# Phage recombination protein Bet: minibinder edits, round by round

Target, Phage recombination protein Bet: MNKEKLTELYKKYNLTKDDFFKHQHYTIITRQGIDKIQALEQMSVNYEVIKCEPNFAVFKALAEKDGKSIQTFGSALKGEGYKDGNTNSWYVAEMAEKRAMSRAVLKLTGFYELGVFGEDESESFKKQKTEYKTL

Starting binder, the first parent: MSKPMTLDDAFDAAGRAAERHGLDQDMFADILAYFMYAREQGVTDPDDPAVQERLKEFIRRRREALQ

Computed backbone of the complex, before any changes:
């Protein structure tokens, strides 16, 4: 069951409330959580710039762990006008790099096949703050 | 009156686009981000011809960059 496998991964990487959150029925791993997983797995991640224009970037990430490797690509397009592009930020190179890295980490560990996405996949996947209001 | 896209609507639209254009998992995630951004911009119909034309151009640029 996907729920059981997710629970095993949460335990394996000691993921806490600061490392992931639920968005409806989707699980989102925070930037902090991605960094934790990468460190615990001792992954090396190298990047190649495939395209880098003022409003469009594509990065390749090569992640390696224990003789396994995976190659992913992330892209960001800051469109012009209504309903164009996949980001609202002009920092497209940084966005593309983070998307490629997150995908590489999540694919290499098996999270991605369970429908788990990184926080950098969309600005809509912002971490929810859990705060208690003081009286 | 049109209703805003839900999160599931964005995922479904990305899935239909992935199937239609034969996209891999990396392209699917970038397309998902595209529809999530469109959702934030108030798009109510992901199949709107204007949205689809801009999506096709994004896909073309993304593929071209990798060739």
């Amino acid at each position: 069951m996907n729920k059981e496998k997710l629970t095993e991964l949460y335990k394996k990487y000691n993921l806490t409330k600061d490392d992931f959150f639920k968005h409806q029925h989707y699980t989102i791993i925070t930037r902090q959580g991605i960094d934790k997983i990468q460190a615990l797995e001792q992954m090396s991640v190298n990047y190649e710039v495939i395209k880098c224009e003022p409003n469009f970037a594509v990065f390749k990430a090569l992640a390696e762990k224990d003789g396994k490797s995976i190659q992913t690509f992330g892209s960001a397009l800051k469109g012009e006008g209504y309903k164009d592009g996949n980001t609202n930020s002009w920092y497209v190179a940084e966005m593309a790099e983070k998307r490629a890295m997150s995908r590489a980490v999540l694919k290499l560990t098996g999270f991605y096949e369970l429908g788990v996405f990184g926080e950098d996949e969309s600005e809509s996947f912002k971490k929810q703050k859990t705060e208690y209001k003081t009286l | 009156m049109s209703k805003p896209m839900t999160l599931d609507d964005a995922f479904d639209a990305a899935g239909r686009a992935a199937e239609r254009h034969g996209l891999d998992q990396d392209m699917f995630a970038d397309i998902l981000a595209y529809f999530m951004y469109a959702r934030e911009q108030g798009v109510t119909d992901p199949d709107d011809p204007a949205v689809q034309e801009r999506l096709k151009e994004f896909i073309r640029r993304r593929r071209e960059a990798l060739q």

Every structure and every change in affinity on this page is the output of a prediction model; nothing here has been measured in an assay.

## Round 1: L7→D + R62→Y

Note re L7→D + R62→Y: the pair is predicted to improve affinity for the target, and it becomes the new parent. On helix 1, L7 packs on the target's H23, Q24 and Y26. D7 keeps Q24 and Y26, hydrogen-bonds to H23, and adds a bond from its own backbone to Q24. On helix 3, R62 bonds to S75 and to the backbone of F73, but sits close to R103, which carries the same charge. Y62 gives up those bonds and packs on V58 and S75 instead. Removing the repulsion near R103 may help, though the two edits are not tested apart.

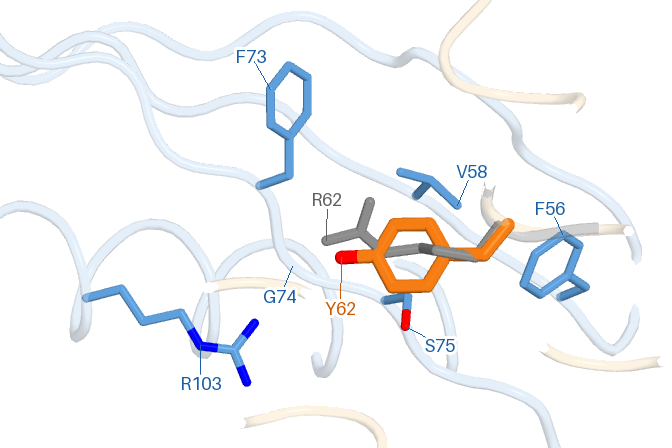
R62→Y near the target's V58, S75 and R103, with the old side chain gray, the new one orange and the target blue. Throughout, dashed lines are the polar contacts of just the one model drawn; the discussion ignores those that don't recur across predictions.

## Round 2: F11→V + R61→F

Variant F11→V + R61→F on the binder; predicted affinity is sharply decreased relative to the parent, which stays in place. F11, on helix 1, packs on the target's Y26 and F117, an aromatic side chain against two others. R61, on helix 3, forms a salt bridge with E53 and packs on F56. The model can't place either replacement with confidence, so there are no new contacts to read. Valine is smaller and not aromatic, and phenylalanine has no charge to offer E53. Either loss could contribute, and the round doesn't separate them.

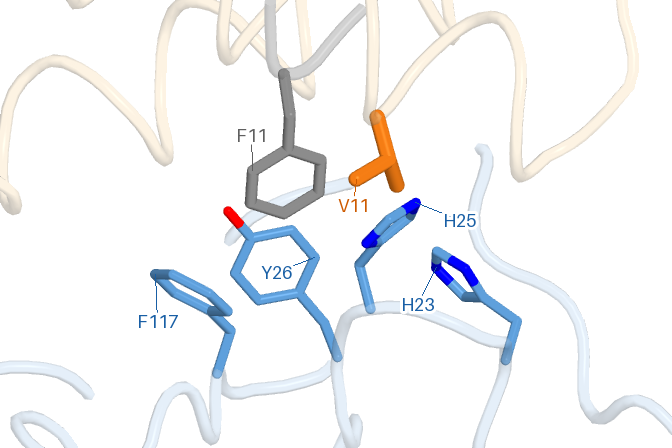
F11→V beside the target's Y26 and F117.

## Round 3: A29→L

Status of A29→L: predicted affinity is improved over the parent, and the edit is kept. A29 sits on helix 2, where its small side chain packs only on the target's R103. L29 still packs on R103 and also reaches Y112, F117 and E121. The likely reason is size: leucine offers more nonpolar surface to a patch that includes two aromatic residues. Nearby, D26 gains a hydrogen bond from its backbone to R103.

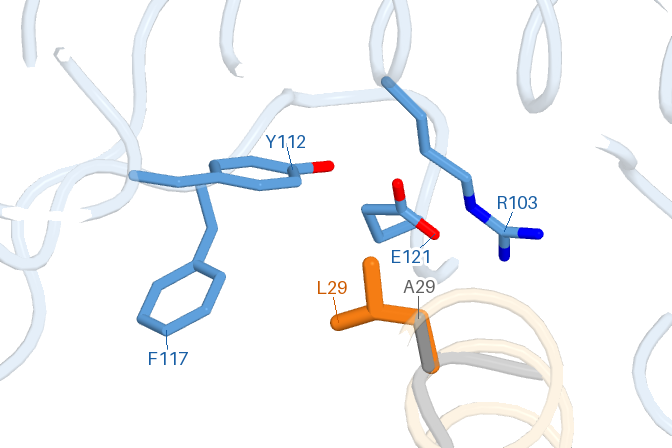
A29→L among the target's R103, Y112, F117 and E121.

## Round 4: R54→V

Note re R54→V: it is predicted to weaken affinity for the target by a large margin, so the parent is unchanged. R54, on helix 3, packs on the target's D84 and forms a salt bridge with it. V54 loses both and makes only slight contact with L77 and Y82. Valine has no charge to pair with the aspartate, which probably accounts for much of the drop. A few new contacts appear elsewhere, including E40 on S124, but they don't make up for it in the prediction.

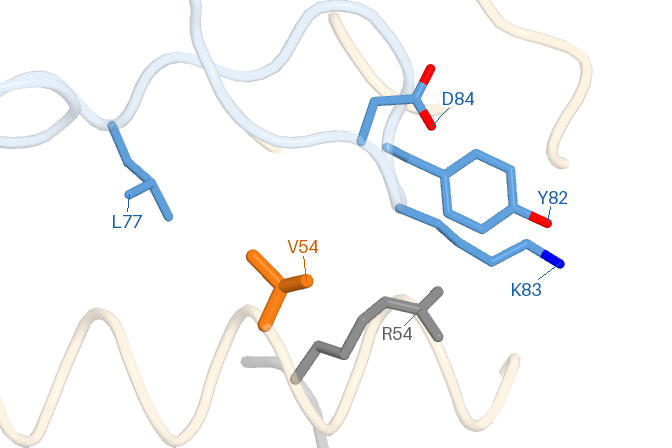
R54→V near the target's L77, Y82 and D84.

## Round 5: Y37→R

Variant Y37→R on the binder; predicted affinity is increased relative to the parent, and R37 carries forward. Y37 is on helix 2 and packs along a target loop, against D84, G85, N86, T87 and N88. R37 keeps the last three, adds G79, and hydrogen-bonds to the N88 side chain and to the backbone of G81, D84 and T87. A long, polar, charged side chain plausibly suits a loop with this much exposed backbone. Some small contacts made by D8, Q25 and A33 drop out, yet the prediction still favors the edit.

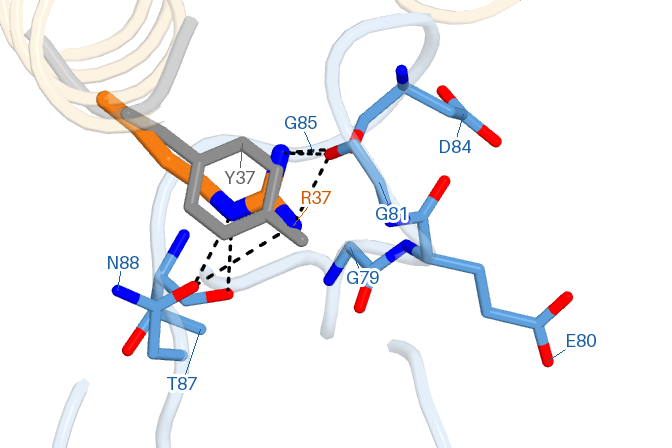
Y37→R along the target loop, with G81, D84, T87 and N88 among the residues drawn.

## Round 6: R54→H

Status of R54→H: predicted affinity is diminished versus the parent, and R54 is retained. In this parent, R54 packs on the target's K83 and D84 and holds its salt bridge with D84. H54 still packs on both residues, but the salt bridge is gone. Histidine is shorter than arginine and often uncharged, so it is a weaker partner for an aspartate. The predicted loss is plain, but smaller than the one seen with valine at this position.

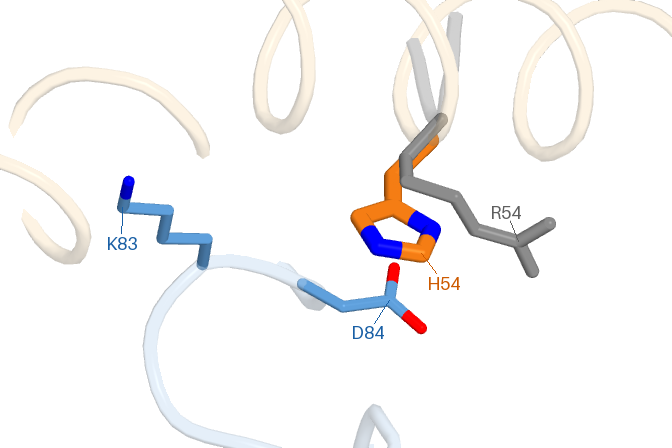
R54→H against the target's K83 and D84.

## Round 7: I31→V + V51→L

Note re I31→V + V51→L: together they are predicted to improve affinity for the target, and both enter the parent. Position 31, on helix 2, has no steady contact with the target before or after. V51, on helix 3, only grazes Y82 and K83, while L51 packs properly on K83. The longer nonpolar side chain may cover that lysine better. The contacts point to position 51, but neither edit is tried alone, so the credit stays shared. Around them, Y34 gains a hydrogen bond to the backbone of G85.

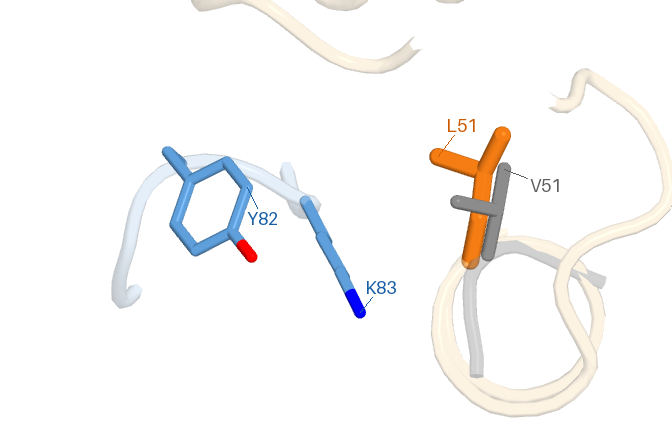
V51→L beside the target's Y82 and K83.

## Round 8: A33→E + L51→Y

Variant A33→E + L51→Y on the binder; predicted affinity is far below that of the parent, which remains. A33, on helix 2, makes only faint contact with the target's N86, R99 and E121. E33 looks busier: a salt bridge with R99, hydrogen bonds to S122 and to the backbone of E123, and packing on N86 and S122. It also brings a negative charge close to E123. On helix 3, Y51 loses most of L51's packing on K83. Either of these could be the cost, and the contacts don't settle which.

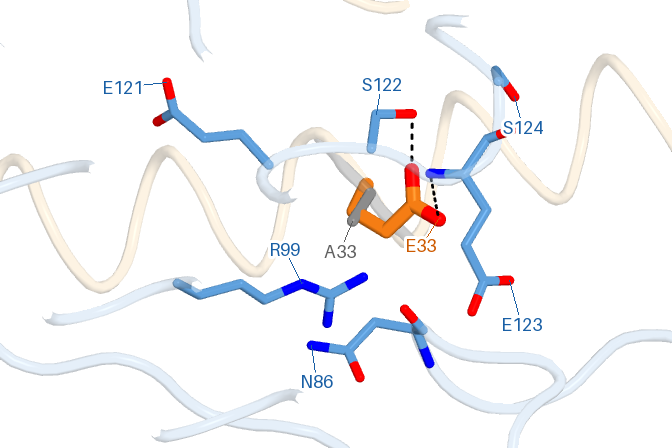
A33→E near the target's R99, S122 and E123.

## Round 9: F11→W + Y34→K

Status of F11→W + Y34→K: predicted affinity is diminished versus the parent, so neither edit is kept. W11 holds F11's packing on the target's Y26 and F117 and adds F125. On helix 2, Y34 hydrogen-bonds to D84 and to the backbone of K83 and G85, and packs on D84, G85 and N86. K34 trades this for a salt bridge with D84 and packing on N86. One charge pair may not repay the lost bonds, and the added positive charge also sits in K83's neighborhood. The tryptophan's own effect can't be isolated.

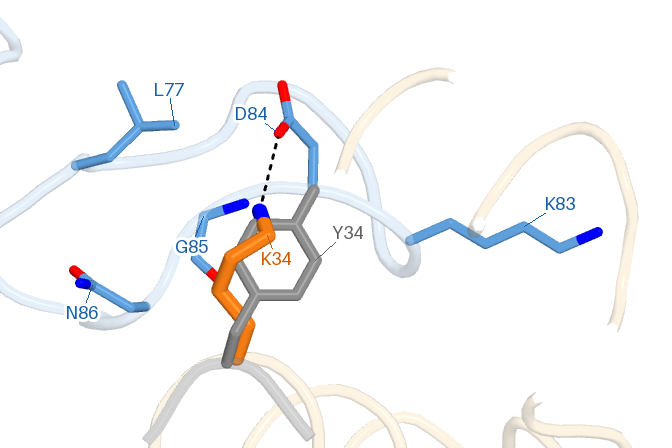
Y34→K near the target's K83, D84, G85 and N86.

## Round 10: Q25→R + A65→Y

Note re Q25→R + A65→Y: the pair is predicted to weaken affinity for the target severely, and the parent stands. Q25, on helix 2, hydrogen-bonds to the target's K107 and packs on K107 and Y112. R25 keeps only Y112, as might be expected when a positive side chain replaces a neutral one beside a lysine. On helix 3, A65 packs on K51, and Y65 does too, with an added hydrogen bond. The visible losses are therefore on the Q25 side, although the edits are not separated.

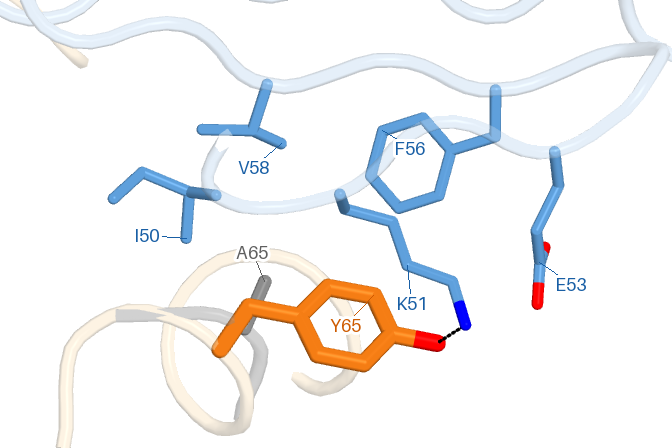
A65→Y beside the target's K51, with I50 and E53 nearby.

## Round 11: R54→I

Variant R54→I on the binder; predicted affinity is greatly decreased relative to the parent, and R54 stays. The parent's arginine packs on the target's D84 and pairs with its charge. I54 packs on K83 instead and leaves D84 without a partner at this position. Isoleucine is bulkier than the valine tried earlier, yet the result is similarly poor, which suggests that charge matters here more than nonpolar bulk. R37 picks up extra backbone bonds to G79 and E80, without rescuing the prediction.

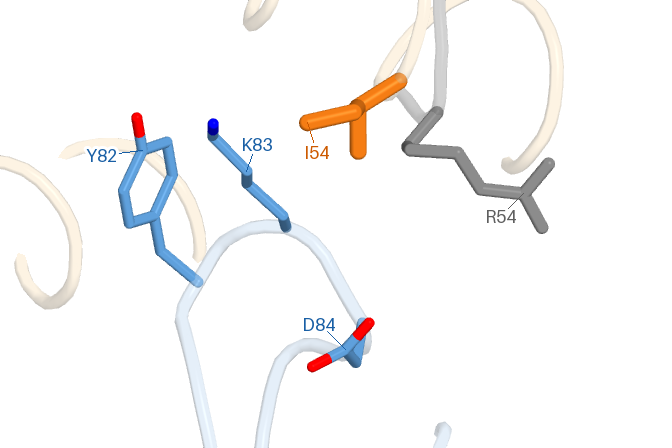
R54→I near the target's Y82, K83 and D84.

## Round 12: D26→L

Status of D26→L: predicted affinity is diminished versus the parent, which is left as it was. D26, on helix 2, forms a salt bridge with the target's K107, hydrogen-bonds to the backbone of F73, and packs on T72 and F73. Its own backbone also bonds to R103. L26 packs on T72 and R103 and makes none of those bonds. An uncharged, nonpolar side chain can't answer K107, which is the simplest reading of the loss.

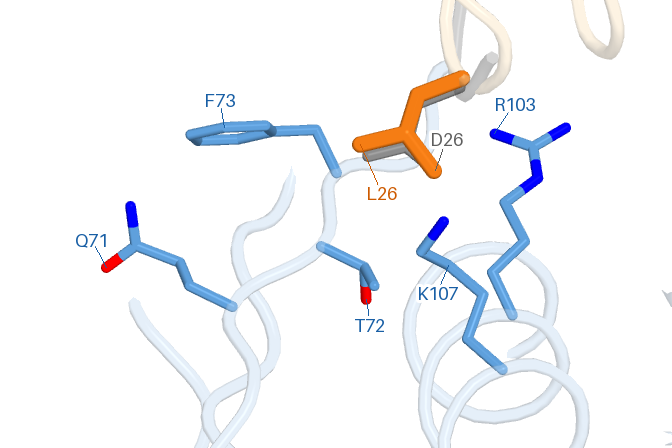
D26→L among the target's T72, F73, R103 and K107.

## Round 13: R39→L

Note re R39→L: it is predicted to leave affinity for the target about as is, and the parent is not changed. R39, on helix 2, just brushes the target's Q24, and L39 has no steady contact at all. With so little interaction to lose, a flat result is unsurprising.

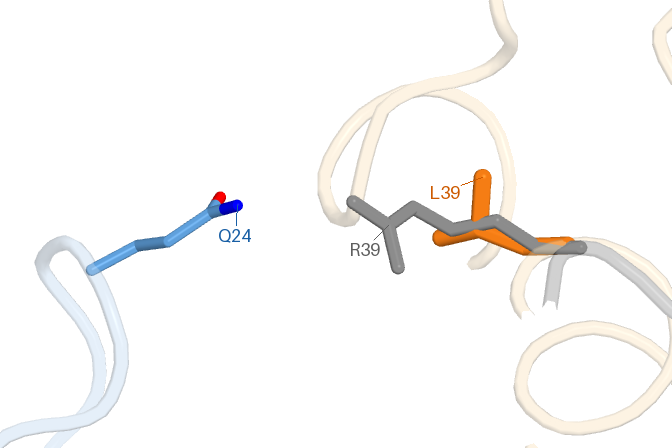
R39→L near the target's Q24.

## Round 14: L29→K + F58→L

Variant L29→K + F58→L on the binder; predicted affinity falls far below the parent, which is kept. L29 packs on the target's R103, Y112, F117 and E121, and F58, on helix 3, packs on F56 and L77. Neither K29 nor L58 keeps a steady contact, and the whole binder shifts in its predicted pose. Lysine puts a positive charge near R103, a likely problem, but the shift makes it hard to assign blame to either edit.

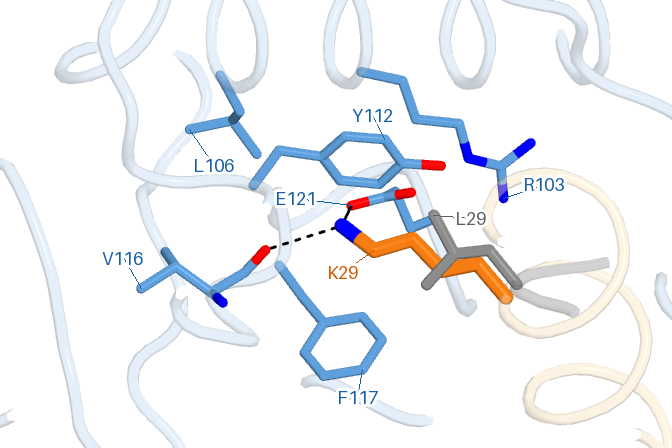
L29→K near the target's R103, Y112, F117 and E121.

## Round 15: D26→S + D48→Q

Status of D26→S + D48→Q: predicted affinity is diminished versus the parent, and both aspartates remain. S26 preserves the hydrogen bond to the target's F73 backbone and its own backbone's bond to R103, but loses the salt bridge with K107. In the loop before helix 3, D48 packs on K83 and forms a salt bridge with it, while Q48 keeps only a hydrogen bond. Both edits remove a negative charge facing a lysine, which probably explains the drop as a pair.

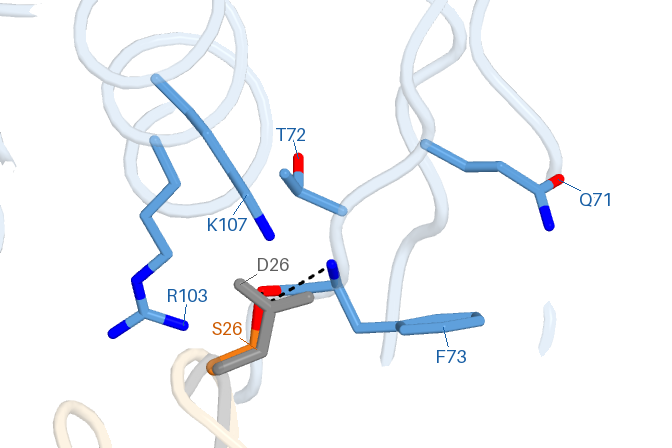
D26→S near the target's F73, R103 and K107.

## Round 16: D30→P + A38→Q

Note re D30→P + A38→Q: the pair is predicted to weaken affinity for the target drastically, and the parent holds. D30, in the middle of helix 2, forms a salt bridge with R103, bonds to S75 through both its side chain and backbone, and uses its own backbone to bond to N86. P30 barely meets any of them. Proline also tends to disrupt helices, so the damage may extend beyond the side chain. Q38 gains packing on K83 and a bond to its backbone, which doesn't offset the loss.

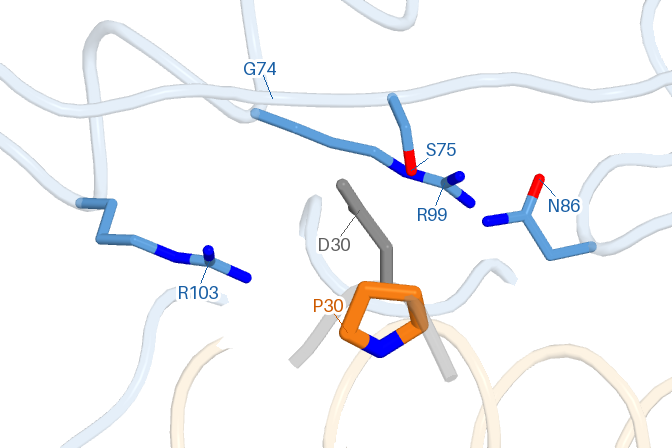
D30→P near the target's S75, N86 and R103.

## Final design

The best design is the parent set in round 7. It carries L7→D, A29→L, I31→V, Y37→R, V51→L and R62→Y, and is predicted to bind far better than the start.

Final binder: MSKPMTDDDAFDAAGRAAERHGLDQDMFLDVLAYFMRAREQGVTDPDDPALQERLKEFIRRYREALQ

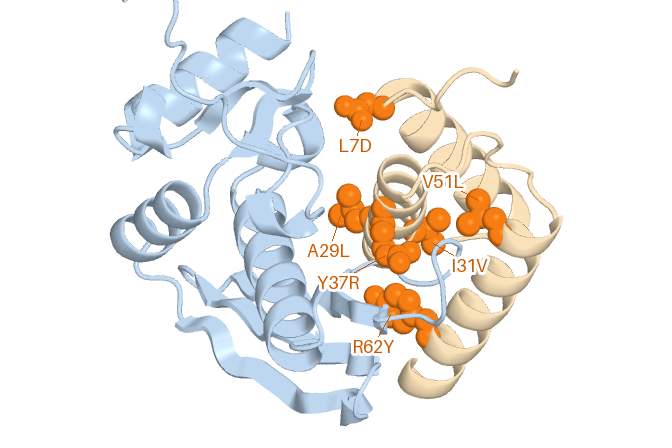
The whole final complex, target pale blue and binder pale orange, with side chains that differ from the start as orange spheres.

## What this target wants from a binder

The predictions favor a binder that answers the target's charges. R54 is the clearest case: valine, isoleucine and histidine all lose the salt bridge with D84, and all are predicted to be worse. D26 facing K107 follows the same pattern, with leucine worse alone and serine worse alongside D48→Q. D30 facing R103 and S75, D48 facing K83, and R61 facing E53 look worth keeping too, though each is tested only in a pair.

Helix 2 also needs a nonpolar side chain at position 29, against R103, Y112 and F117. Leucine improves on alanine there, while lysine appears only in a pair that does far worse. Aromatic side chains fit at position 11, against Y26 and F117, and at position 58, against F56 and L77, again with paired evidence only. Position 51 seems to suit leucine over K83.

The loop from G79 to N88 favors side chains that can hydrogen-bond to its backbone. R37 is supported by a single edit, and Y34 by a paired one.

What to avoid is a positive charge near R103 or K107, a negative one near E123, and proline within helix 2. These cautions come from paired edits, so they are tentative. More contacts don't guarantee a better prediction either, as A33→E + L51→Y shows. Position 39 appears free to vary, at least between arginine and leucine.